# A nanobody against a PepSY domain-containing protein

The target is a PepSY domain-containing protein from Bacteroidota, possibly represented here by a single domain. All structures and outcomes described are model predictions, and none comes from an experiment.

Target sequence: MISVNEAANIAAEYMKGFFPNTDFIQLEEVEITDDKLYWFITLSYNEESAIRNVFQLNTPTVLRKYKQFKIDSESGEVLAMKIRDIK

Starting nanobody (VHH): EVQLVESGGGLVQPGRSLTLSCAASGFTVSDYTMTWYRQAPGKQRELVAFITGSITRYADSVKGRFTISRDNAKNSIYLQMNSLRPEDTALYYCAANKLDESSGNRIYFYWGQGTQVTVSS

A model of the two together, with the target as the first chain:
């Protein structure tokens, strides 16, 4: 079974593959299922968006975003990446 | 000073093999998750393979053809690429990341400059 550190690093690599301009990535939540088959890893990161402030065109706006990753605990395969809505 | 230096890229014919190398300095490769990425012109960067601890994983498009390995004595990782296809043409990057518990569980990334692989007849 992969460790929590390995699972977090795998999730971060996966996210960087799709969103290469993300930074300040932090591990926020960790869960392993009762049957120990899956890690659920929640990462937070800064997302740059120049579009969100029309009055300040070309001024980057940094927003904190969250993703949750379902990871096979034996193989390290990322099975899902979903928007995590933290309320 | 952290550095990742890729080498071994080149022009090869379809069906042939090529081995990429990534030499690391400033950190120990066995303590990190080490990853190969690739990016073709006009495409998004994609994960090719990673190695962490004893676990290796591959993108579906390269499974059975590519093998990632680590040599701790040389502080290096490798990508053995067999049965190369034109769609494997890309700039290949070496990357490293590690969870740093002492800085609030921040995950830091380091990137190499890339080595070009071109597969054409």
């Amino acid at each position: 079974m992969i460790s929590v550190n390995e699972a977090a690093n795998i999730a971060a690599e996966y996210m960087k593959g799709f969103f290469p301009n993300t930074d300040f990535i932090q591990l926020e939540e960790v869960e392993i299922t009762d049957d120990k088959l899956y890690w659920f890893i929640t990462l937070s990161y800064n997302e740059e968006s120049a579009i969100r402030n029309v009055f300040q065109l070309n001024t980057p706006t940094v927003l904190r975003k969250y993703k949750q990753f379902k990871i096979d605990s034996e193989s390290g395969e990322v099975l899902a990446m979903k928007i995590r809505d933290i309320k | 000073e952290v550095q990742l230096v890729e080498s071994g890229g080149g022009l090869v014919q379809p069906g042939r093999s090529l081995t990429l190398s990534c030499a690391a300095s400033g950190f120990t490769v066995s303590d990190y998750t080490m990853t190969w990425y690739r990016q073709a012109p006009g495409k998004q960067r994609e994960l090719v393979a990673f190695i962490t601890g004893s676990i290796t994983r591959y993108a579906d498009s390269v499974k059975g053809r590519f093998t990632i390995s680590r040599d701790n004595a040389k502080n290096s990782i490798y990508l053995q690429m067999n049965s190369l296809r034109p769609e494997d043409t890309a700039l290949y990057y070496c990357a490293a990341n590690k969870l740093d518990e002492s800085s609030g569980n921040r995950i830091y990334f380091y990137w190499g400059q890339g080595t070009q692989v071109t597969v054409s007849s």

Residues are numbered sequentially along each chain, without an antibody numbering scheme.

The starting design sits across a target helix that presents Asn9, Ile10, Ala12, Glu13 and Lys16. CDR1, CDR3 and part of the framework meet this helix, while CDR2 reaches from it to the target loop around Ser75. CDR3 also runs alongside target Ile25, Gln26 and Leu27, forming backbone hydrogen bonds. Each variant is made from the working design, the best so far, and compared with it.

## 1. p.Lys98Gln/p.Leu99His

The CDR3 pair p.Lys98Gln/p.Leu99His comes out far behind in the prediction. In the starting binder, Lys98 only grazes target Asn9, whereas Leu99 rests against target Asn5 and Leu27. A polar imidazole may suit that partly hydrophobic site poorly, but the variant cannot be placed reliably, and the mutations' effects cannot be separated.

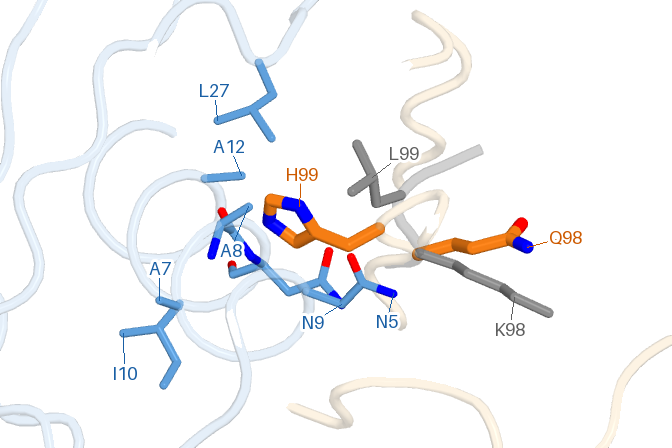
Binder p.Leu99His/p.Lys98Gln laid onto the earlier pose near target Asn5, Asn9 and Leu27, with old side chains gray, new ones orange and target residues blue. Each close-up shows one of several predicted models, with close polar atoms joined by dashes; the text follows the consensus of the predictions, so the two can differ.

## 2. p.Phe50Asn/p.Phe109Ser

Introducing p.Phe50Asn/p.Phe109Ser is expected to hurt badly. Phe50 in CDR2 covers target Ile10, and Phe109 in CDR3 lies over target Ala12, Glu13, Lys16 and Ile25. Small polar replacements would probably leave this surface uncovered, although no dependable pose shows it.

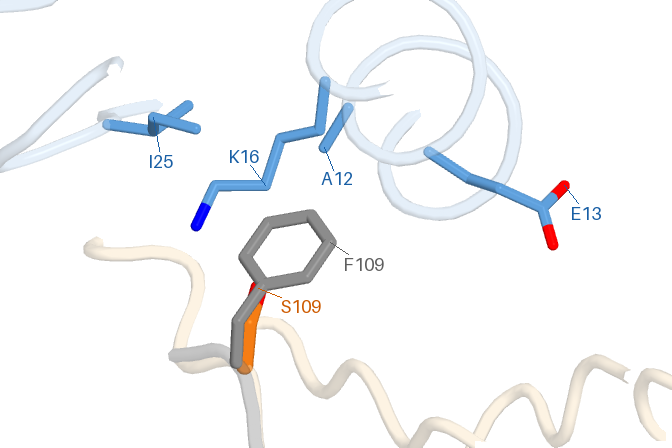
Binder p.Phe109Ser beside target Ala12, Glu13, Lys16 and Ile25.

## 3. p.Asn97Asp/p.Gly104Phe

With p.Asn97Asp/p.Gly104Phe in CDR3, the design falls far behind in the prediction. Binder Asn97 hydrogen-bonds to target Glu13, and aspartate would put a negative charge beside that carboxylate. Binder Gly104 bonds through its backbone to target Gln26, in a loop shape that may not accommodate a side chain. Either could explain why the variant has no convincing placement.

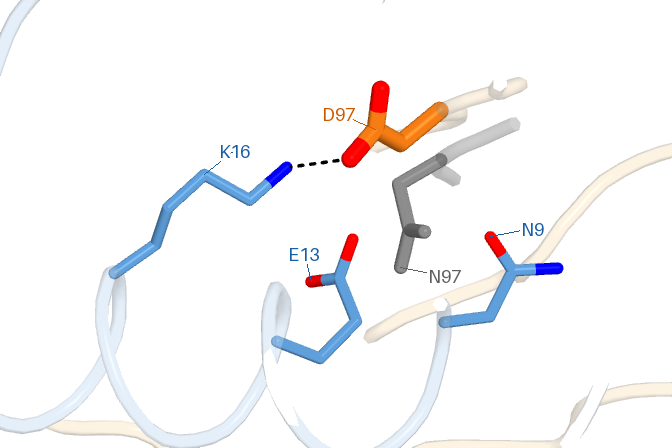
Binder p.Asn97Asp with target Asn9, Glu13 and Lys16.

## 4. p.Leu99Thr/p.Gly104His

The combination p.Leu99Thr/p.Gly104His is expected to hurt greatly, and its pose is uncertain. Threonine is shorter and more polar than leucine and may not reach target Leu27. Histidine adds bulk where the binder's backbone approaches target Gln26. The starting sequence remains the working design.

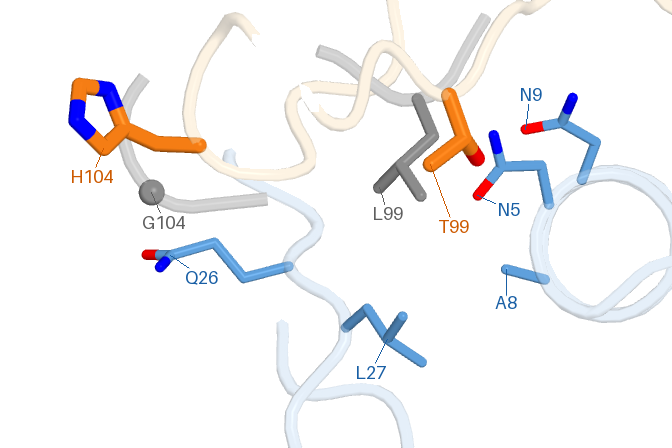
Binder p.Leu99Thr/p.Gly104His overlaid on the earlier pose, near target Asn5, Gln26 and Leu27.

## 5. p.Arg57Lys/p.Lys98Val

The variant p.Arg57Lys/p.Lys98Val comes out about level and is not adopted. Arg57 in CDR2 forms a salt bridge with target Glu77, hydrogen-bonds to the backbone of target Ser75 and lies against both. Lysine keeps only the salt bridge, which suggests that the rest is dispensable. Binder Val98 skims target Asn9 just as lysine did.

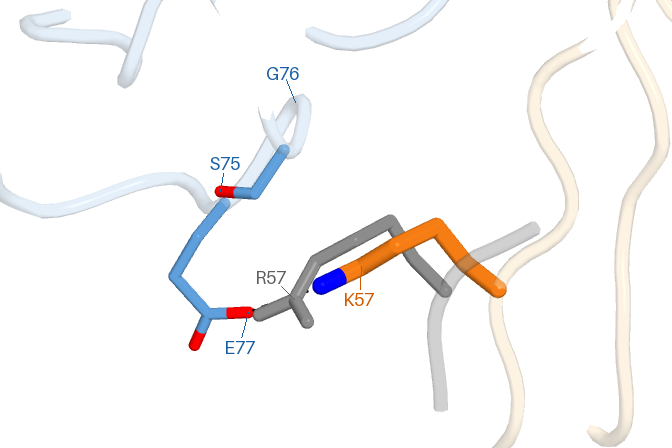
Binder p.Arg57Lys facing target Ser75, Gly76 and Glu77.

## 6. p.Lys98Asn/p.Leu99Glu

The prediction puts p.Lys98Asn/p.Leu99Glu far behind, with no trustworthy pose. Glutamate would bring a charge to the spot where binder Leu99 meets target Leu27, and stripping water from a carboxylate is costly. Binder position 98 makes little contact and has accepted valine, so position 99 is the likelier cause, though it is not tested alone.

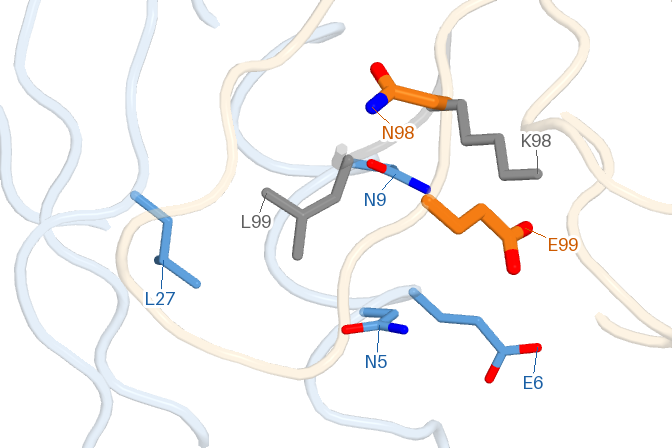
Binder p.Leu99Glu/p.Lys98Asn superposed on the earlier pose, with target Asn5, Glu6, Asn9 and Leu27.

## 7. p.Asn97Val/p.Asn105Trp

The CDR3 pair p.Asn97Val/p.Asn105Trp is expected to help and enters the working design. Binder Val97 gives up the hydrogen bond to target Glu13 but still sits against it and target Asn9. Binder Trp105 preserves the backbone pairing with target Leu27.

Elsewhere, binder Ile55 gains contact with target Ser75, while binder Thr33 and Leu99 lose their hydrogen bonds to target Asn9. A nonpolar residue may suit position 97, but the contacts do not clearly explain the gain.

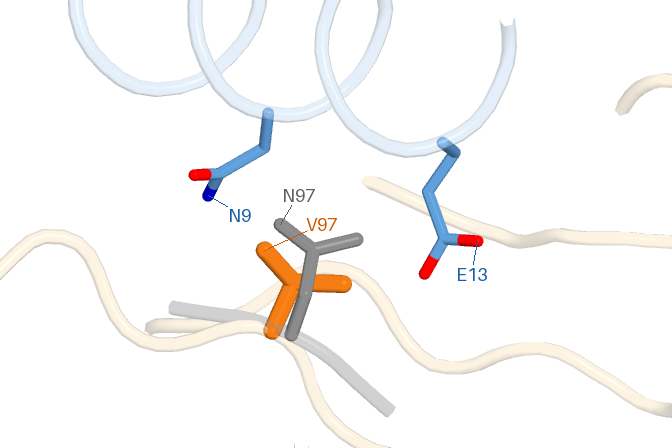
Binder p.Asn97Val against target Asn9 and Glu13.

## 8. p.Thr33Leu/p.Phe109His

With p.Thr33Leu/p.Phe109His, the design comes out ahead in the prediction, and both mutations are kept. Leu33 in CDR1 retains threonine's contacts with target Asn9 and Glu13 and extends to target Ile10, a natural hydrophobic partner. Binder His109 gives up target Ala12 and Ile25, stays against target Lys16 and hydrogen-bonds to target Glu13. The benefit could come from the added packing, the new bond or both.

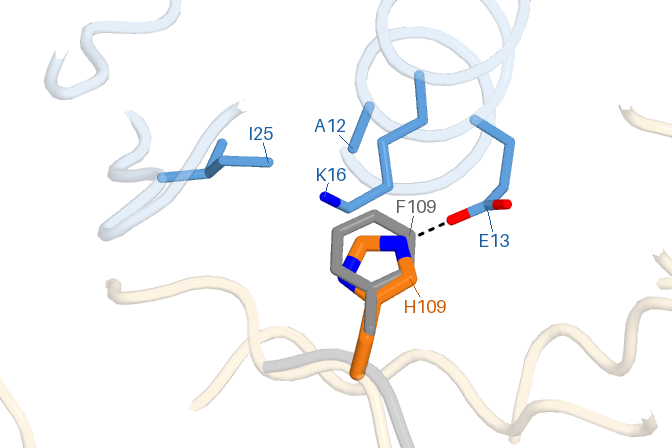
Binder p.Phe109His among target Ala12, Glu13, Lys16 and Ile25.

## 9. p.Val97Thr/p.His109Tyr

Making p.Val97Thr/p.His109Tyr is expected to hurt severely, so the working design stands. Both binder positions lose touch with target Glu13: threonine retains only target Asn9, and tyrosine only target Lys16. Threonine replaces a methyl of valine with a hydroxyl, and tyrosine carries its polar group farther out than histidine. Poorer coverage of the helix around Glu13 plausibly accounts for the loss.

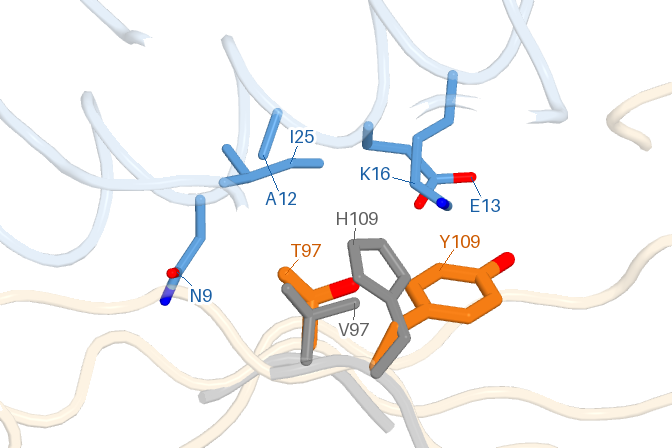
Binder p.His109Tyr/p.Val97Thr near target Asn9, Glu13 and Lys16.

## 10. p.Gly104Ile/p.Arg106Glu

In the prediction, p.Gly104Ile/p.Arg106Glu lands far behind. Arg106 in CDR3 lies along target Phe24 and Gln26, and glutamate both shortens the side chain and reverses its charge. Branched isoleucine would restrict the binder's backbone where glycine bonds to target Gln26. Without a reliable pose, both explanations stay tentative.

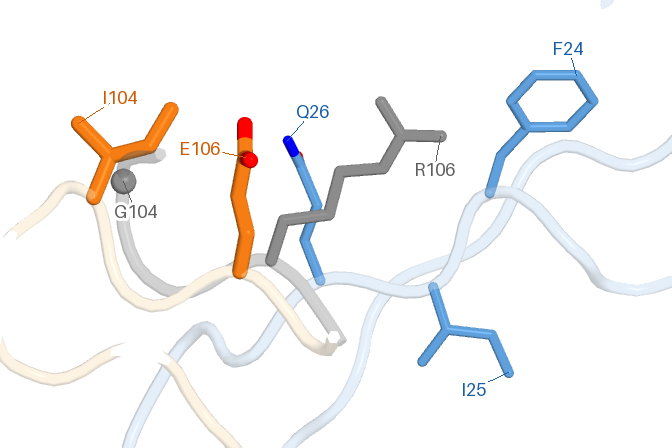
Binder p.Arg106Glu/p.Gly104Ile alongside target Phe24, Ile25 and Gln26.

## 11. p.Leu99Ser/p.Arg106Leu

The variant p.Leu99Ser/p.Arg106Leu comes out behind by a wide margin. Binder Ser99 adds a side-chain hydrogen bond to target Asn9 but abandons leucine's packing against target Asn5 and Leu27. Binder Leu106 holds target Phe24 and loses target Gln26. Framework Arg45 also comes close to the like-charged target Lys16. Apparently the new bond, even with extra contacts from binder Trp105, cannot offset these changes.

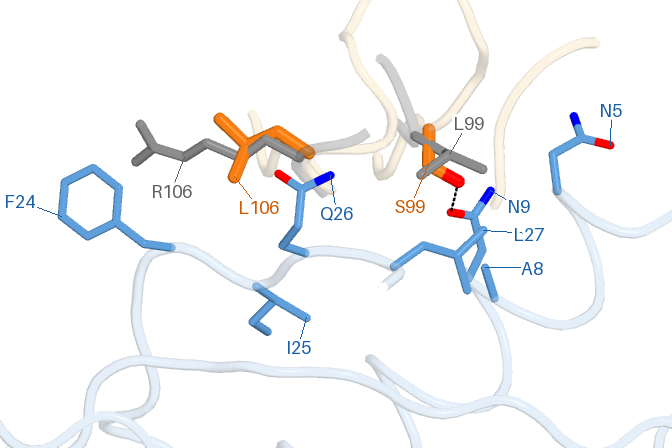
Binder p.Leu99Ser/p.Arg106Leu with target Asn5, Asn9, Phe24, Gln26 and Leu27.

## 12. p.Leu33Gln/p.Phe50Arg

Together, p.Leu33Gln/p.Phe50Arg are expected to hurt considerably. Binder Leu33 and Phe50 both cover target Ile10 and Glu13. Arginine might seem a good partner for the glutamate, but no credible pose emerges. Surrounding the hydrophobic isoleucine with an amide and a charge is a likely difficulty.

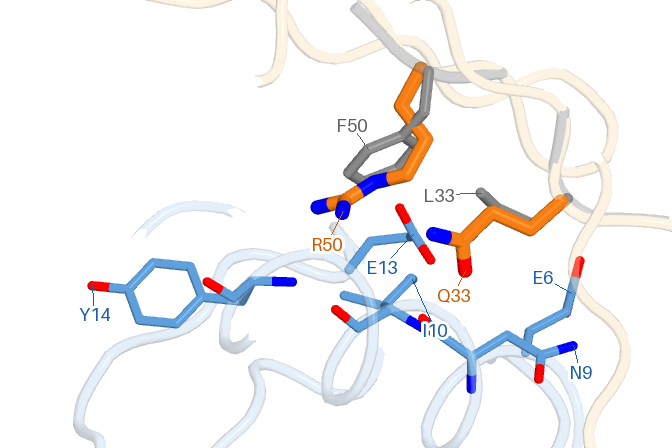
Binder p.Leu33Gln/p.Phe50Arg laid onto the earlier pose, around target Asn9, Ile10 and Glu13.

## 13. p.Arg106Asn/p.Ile107Leu

The CDR3 pair p.Arg106Asn/p.Ile107Leu ends far behind in the prediction, its placement unresolved. Binder Ile107 fits against target Ala8, Ala12 and Ile25 while pairing with the backbone of that Ile25. Leucine is equally large but branches differently, which may spoil the fit. Losing arginine's reach over target Phe24 and Gln26 could equally be responsible.

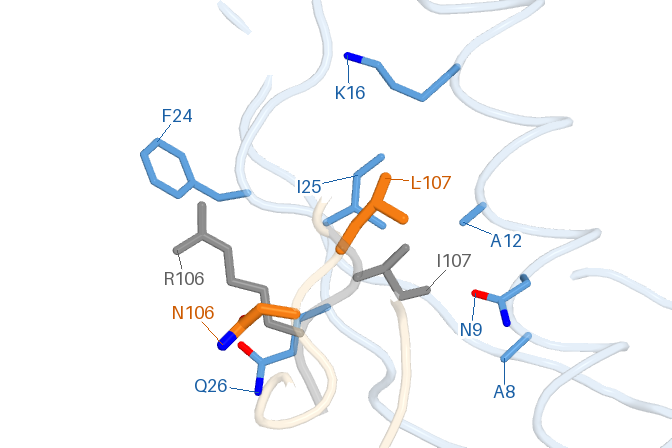
Binder p.Ile107Leu/p.Arg106Asn beside target Ala8, Ala12, Phe24, Ile25 and Gln26.

## 14. p.Val97Phe/p.Trp105Asn

The prediction puts p.Val97Phe/p.Trp105Asn ahead, and it replaces variant 8 as the working design. Binder Phe97 leaves target Asn9 and spreads over target Ala12, Glu13 and Lys16, where a ring can cover the alanine methyl and the aliphatic stems of the charged residues. The restored binder Asn105 meets target Leu27 just as tryptophan did, so phenylalanine is the likelier contributor, though it is not isolated.

Binder Arg45 gains a hydrogen bond to the backbone of target Lys16, and binder Thr52 gains one to target Glu6. Binder His109 loses its bond to target Glu13, which therefore seems not to be essential.

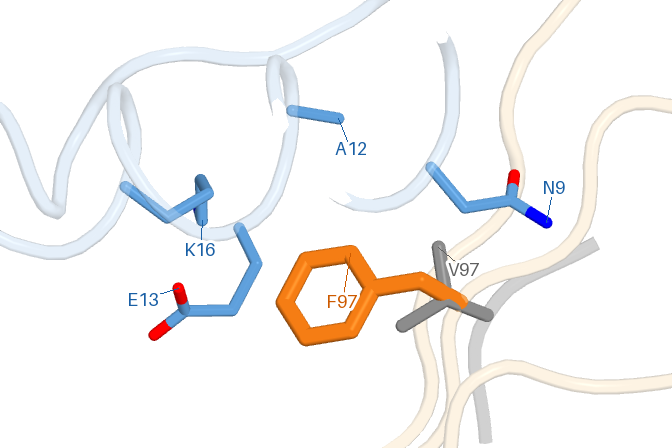
Binder p.Val97Phe over target Asn9, Ala12, Glu13 and Lys16.

## 15. p.Phe50Leu/p.Phe97Leu

The exchange p.Phe50Leu/p.Phe97Leu is expected to hurt and is set aside. Binder Leu50 no longer reaches target Ile10 and merely brushes target Glu13. Binder Leu97 contacts target Asn9, Ala12 and Glu13 but misses target Lys16, whose bond to binder Arg45 also disappears. Both replacements remain hydrophobic, so size and shape appear to matter at one or both sites.

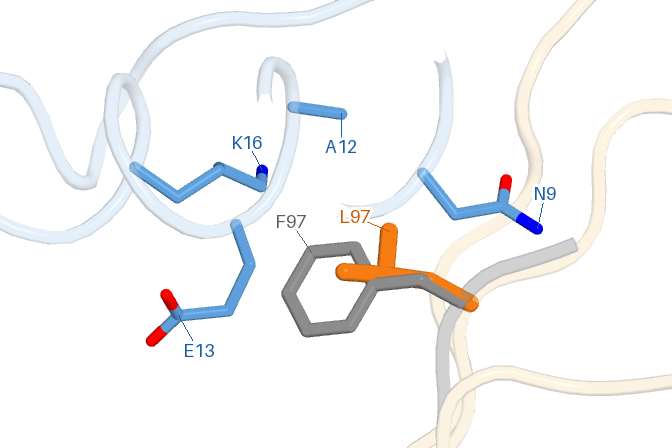
Binder p.Phe97Leu next to target Asn9, Ala12, Glu13 and Lys16.

## 16. p.Phe97Thr/p.His109Tyr

With p.Phe97Thr/p.His109Tyr, the design drops far behind in the prediction, and neither mutation is kept. Binder Thr97 touches only target Asn9. Binder Tyr109 lies against target Ala12, Lys16 and Ile25 and hydrogen-bonds to the backbone of that Ala12, while CDR2 loses contacts with target Glu6. Tyrosine makes more contact than in variant 9, which casts suspicion on threonine, but the two are never tested apart.

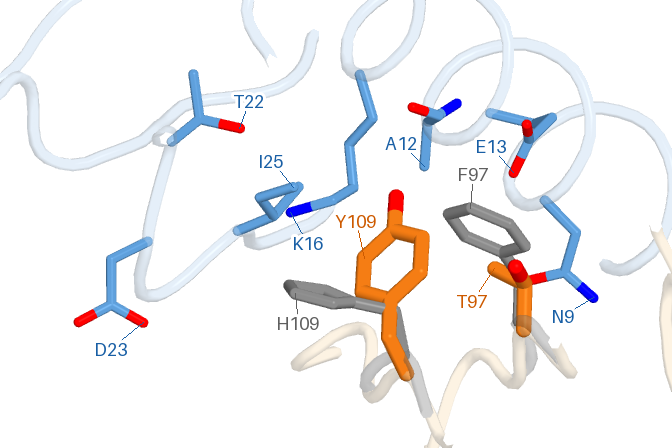
Binder p.His109Tyr/p.Phe97Thr with target Asn9, Ala12, Glu13, Lys16 and Ile25.

## The resulting design

Variant 14 is the best overall and comes out far ahead of the start, with a confidently predicted interface. Its net changes are p.Thr33Leu/p.Asn97Phe/p.Phe109His.

Final sequence: EVQLVESGGGLVQPGRSLTLSCAASGFTVSDYLMTWYRQAPGKQRELVAFITGSITRYADSVKGRFTISRDNAKNSIYLQMNSLRPEDTALYYCAAFKLDESSGNRIYHYWGQGTQVTVSS

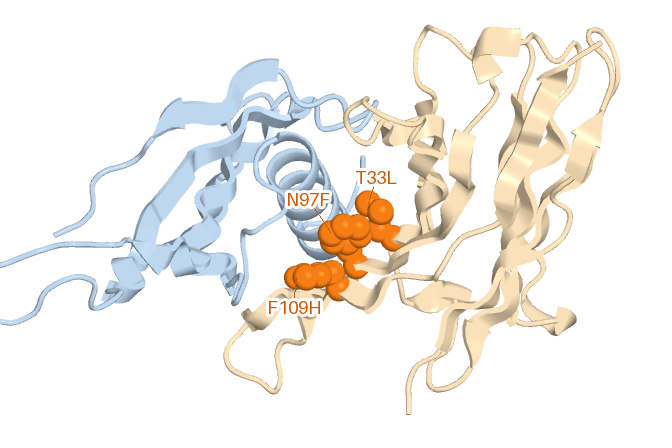
The whole final complex, with the target pale blue, the binder pale orange and side chains that differ from the start as orange spheres.

## What this target wants from a binder

On the target helix, the predictions favor large nonpolar side chains: binder Leu33 and Phe50 around target Ile10, and binder Phe97 across target Ala12, Glu13 and Lys16, with binder His109 alongside. Polar contacts frame this patch, from binder Tyr37 to target Glu13 and from CDR2 to target Glu6.

Along target Phe24 to Leu27, they favor preserving the CDR3 backbone pairing and the residues around it: hydrophobic Leu99, flexible Gly104, long Arg106 and branched Ile107. Binder positions 57, 98 and 105 look more permissive, accepting lysine, valine and tryptophan respectively.

The predictions disfavor variants with polar or charged replacements at binder positions 50 and 99, glutamine at 33, aspartate or threonine at 97, bulk at 104, shorter side chains at 106, leucine at 107, and serine or tyrosine at 109. Because the mutations come in pairs, each positional preference is an inference.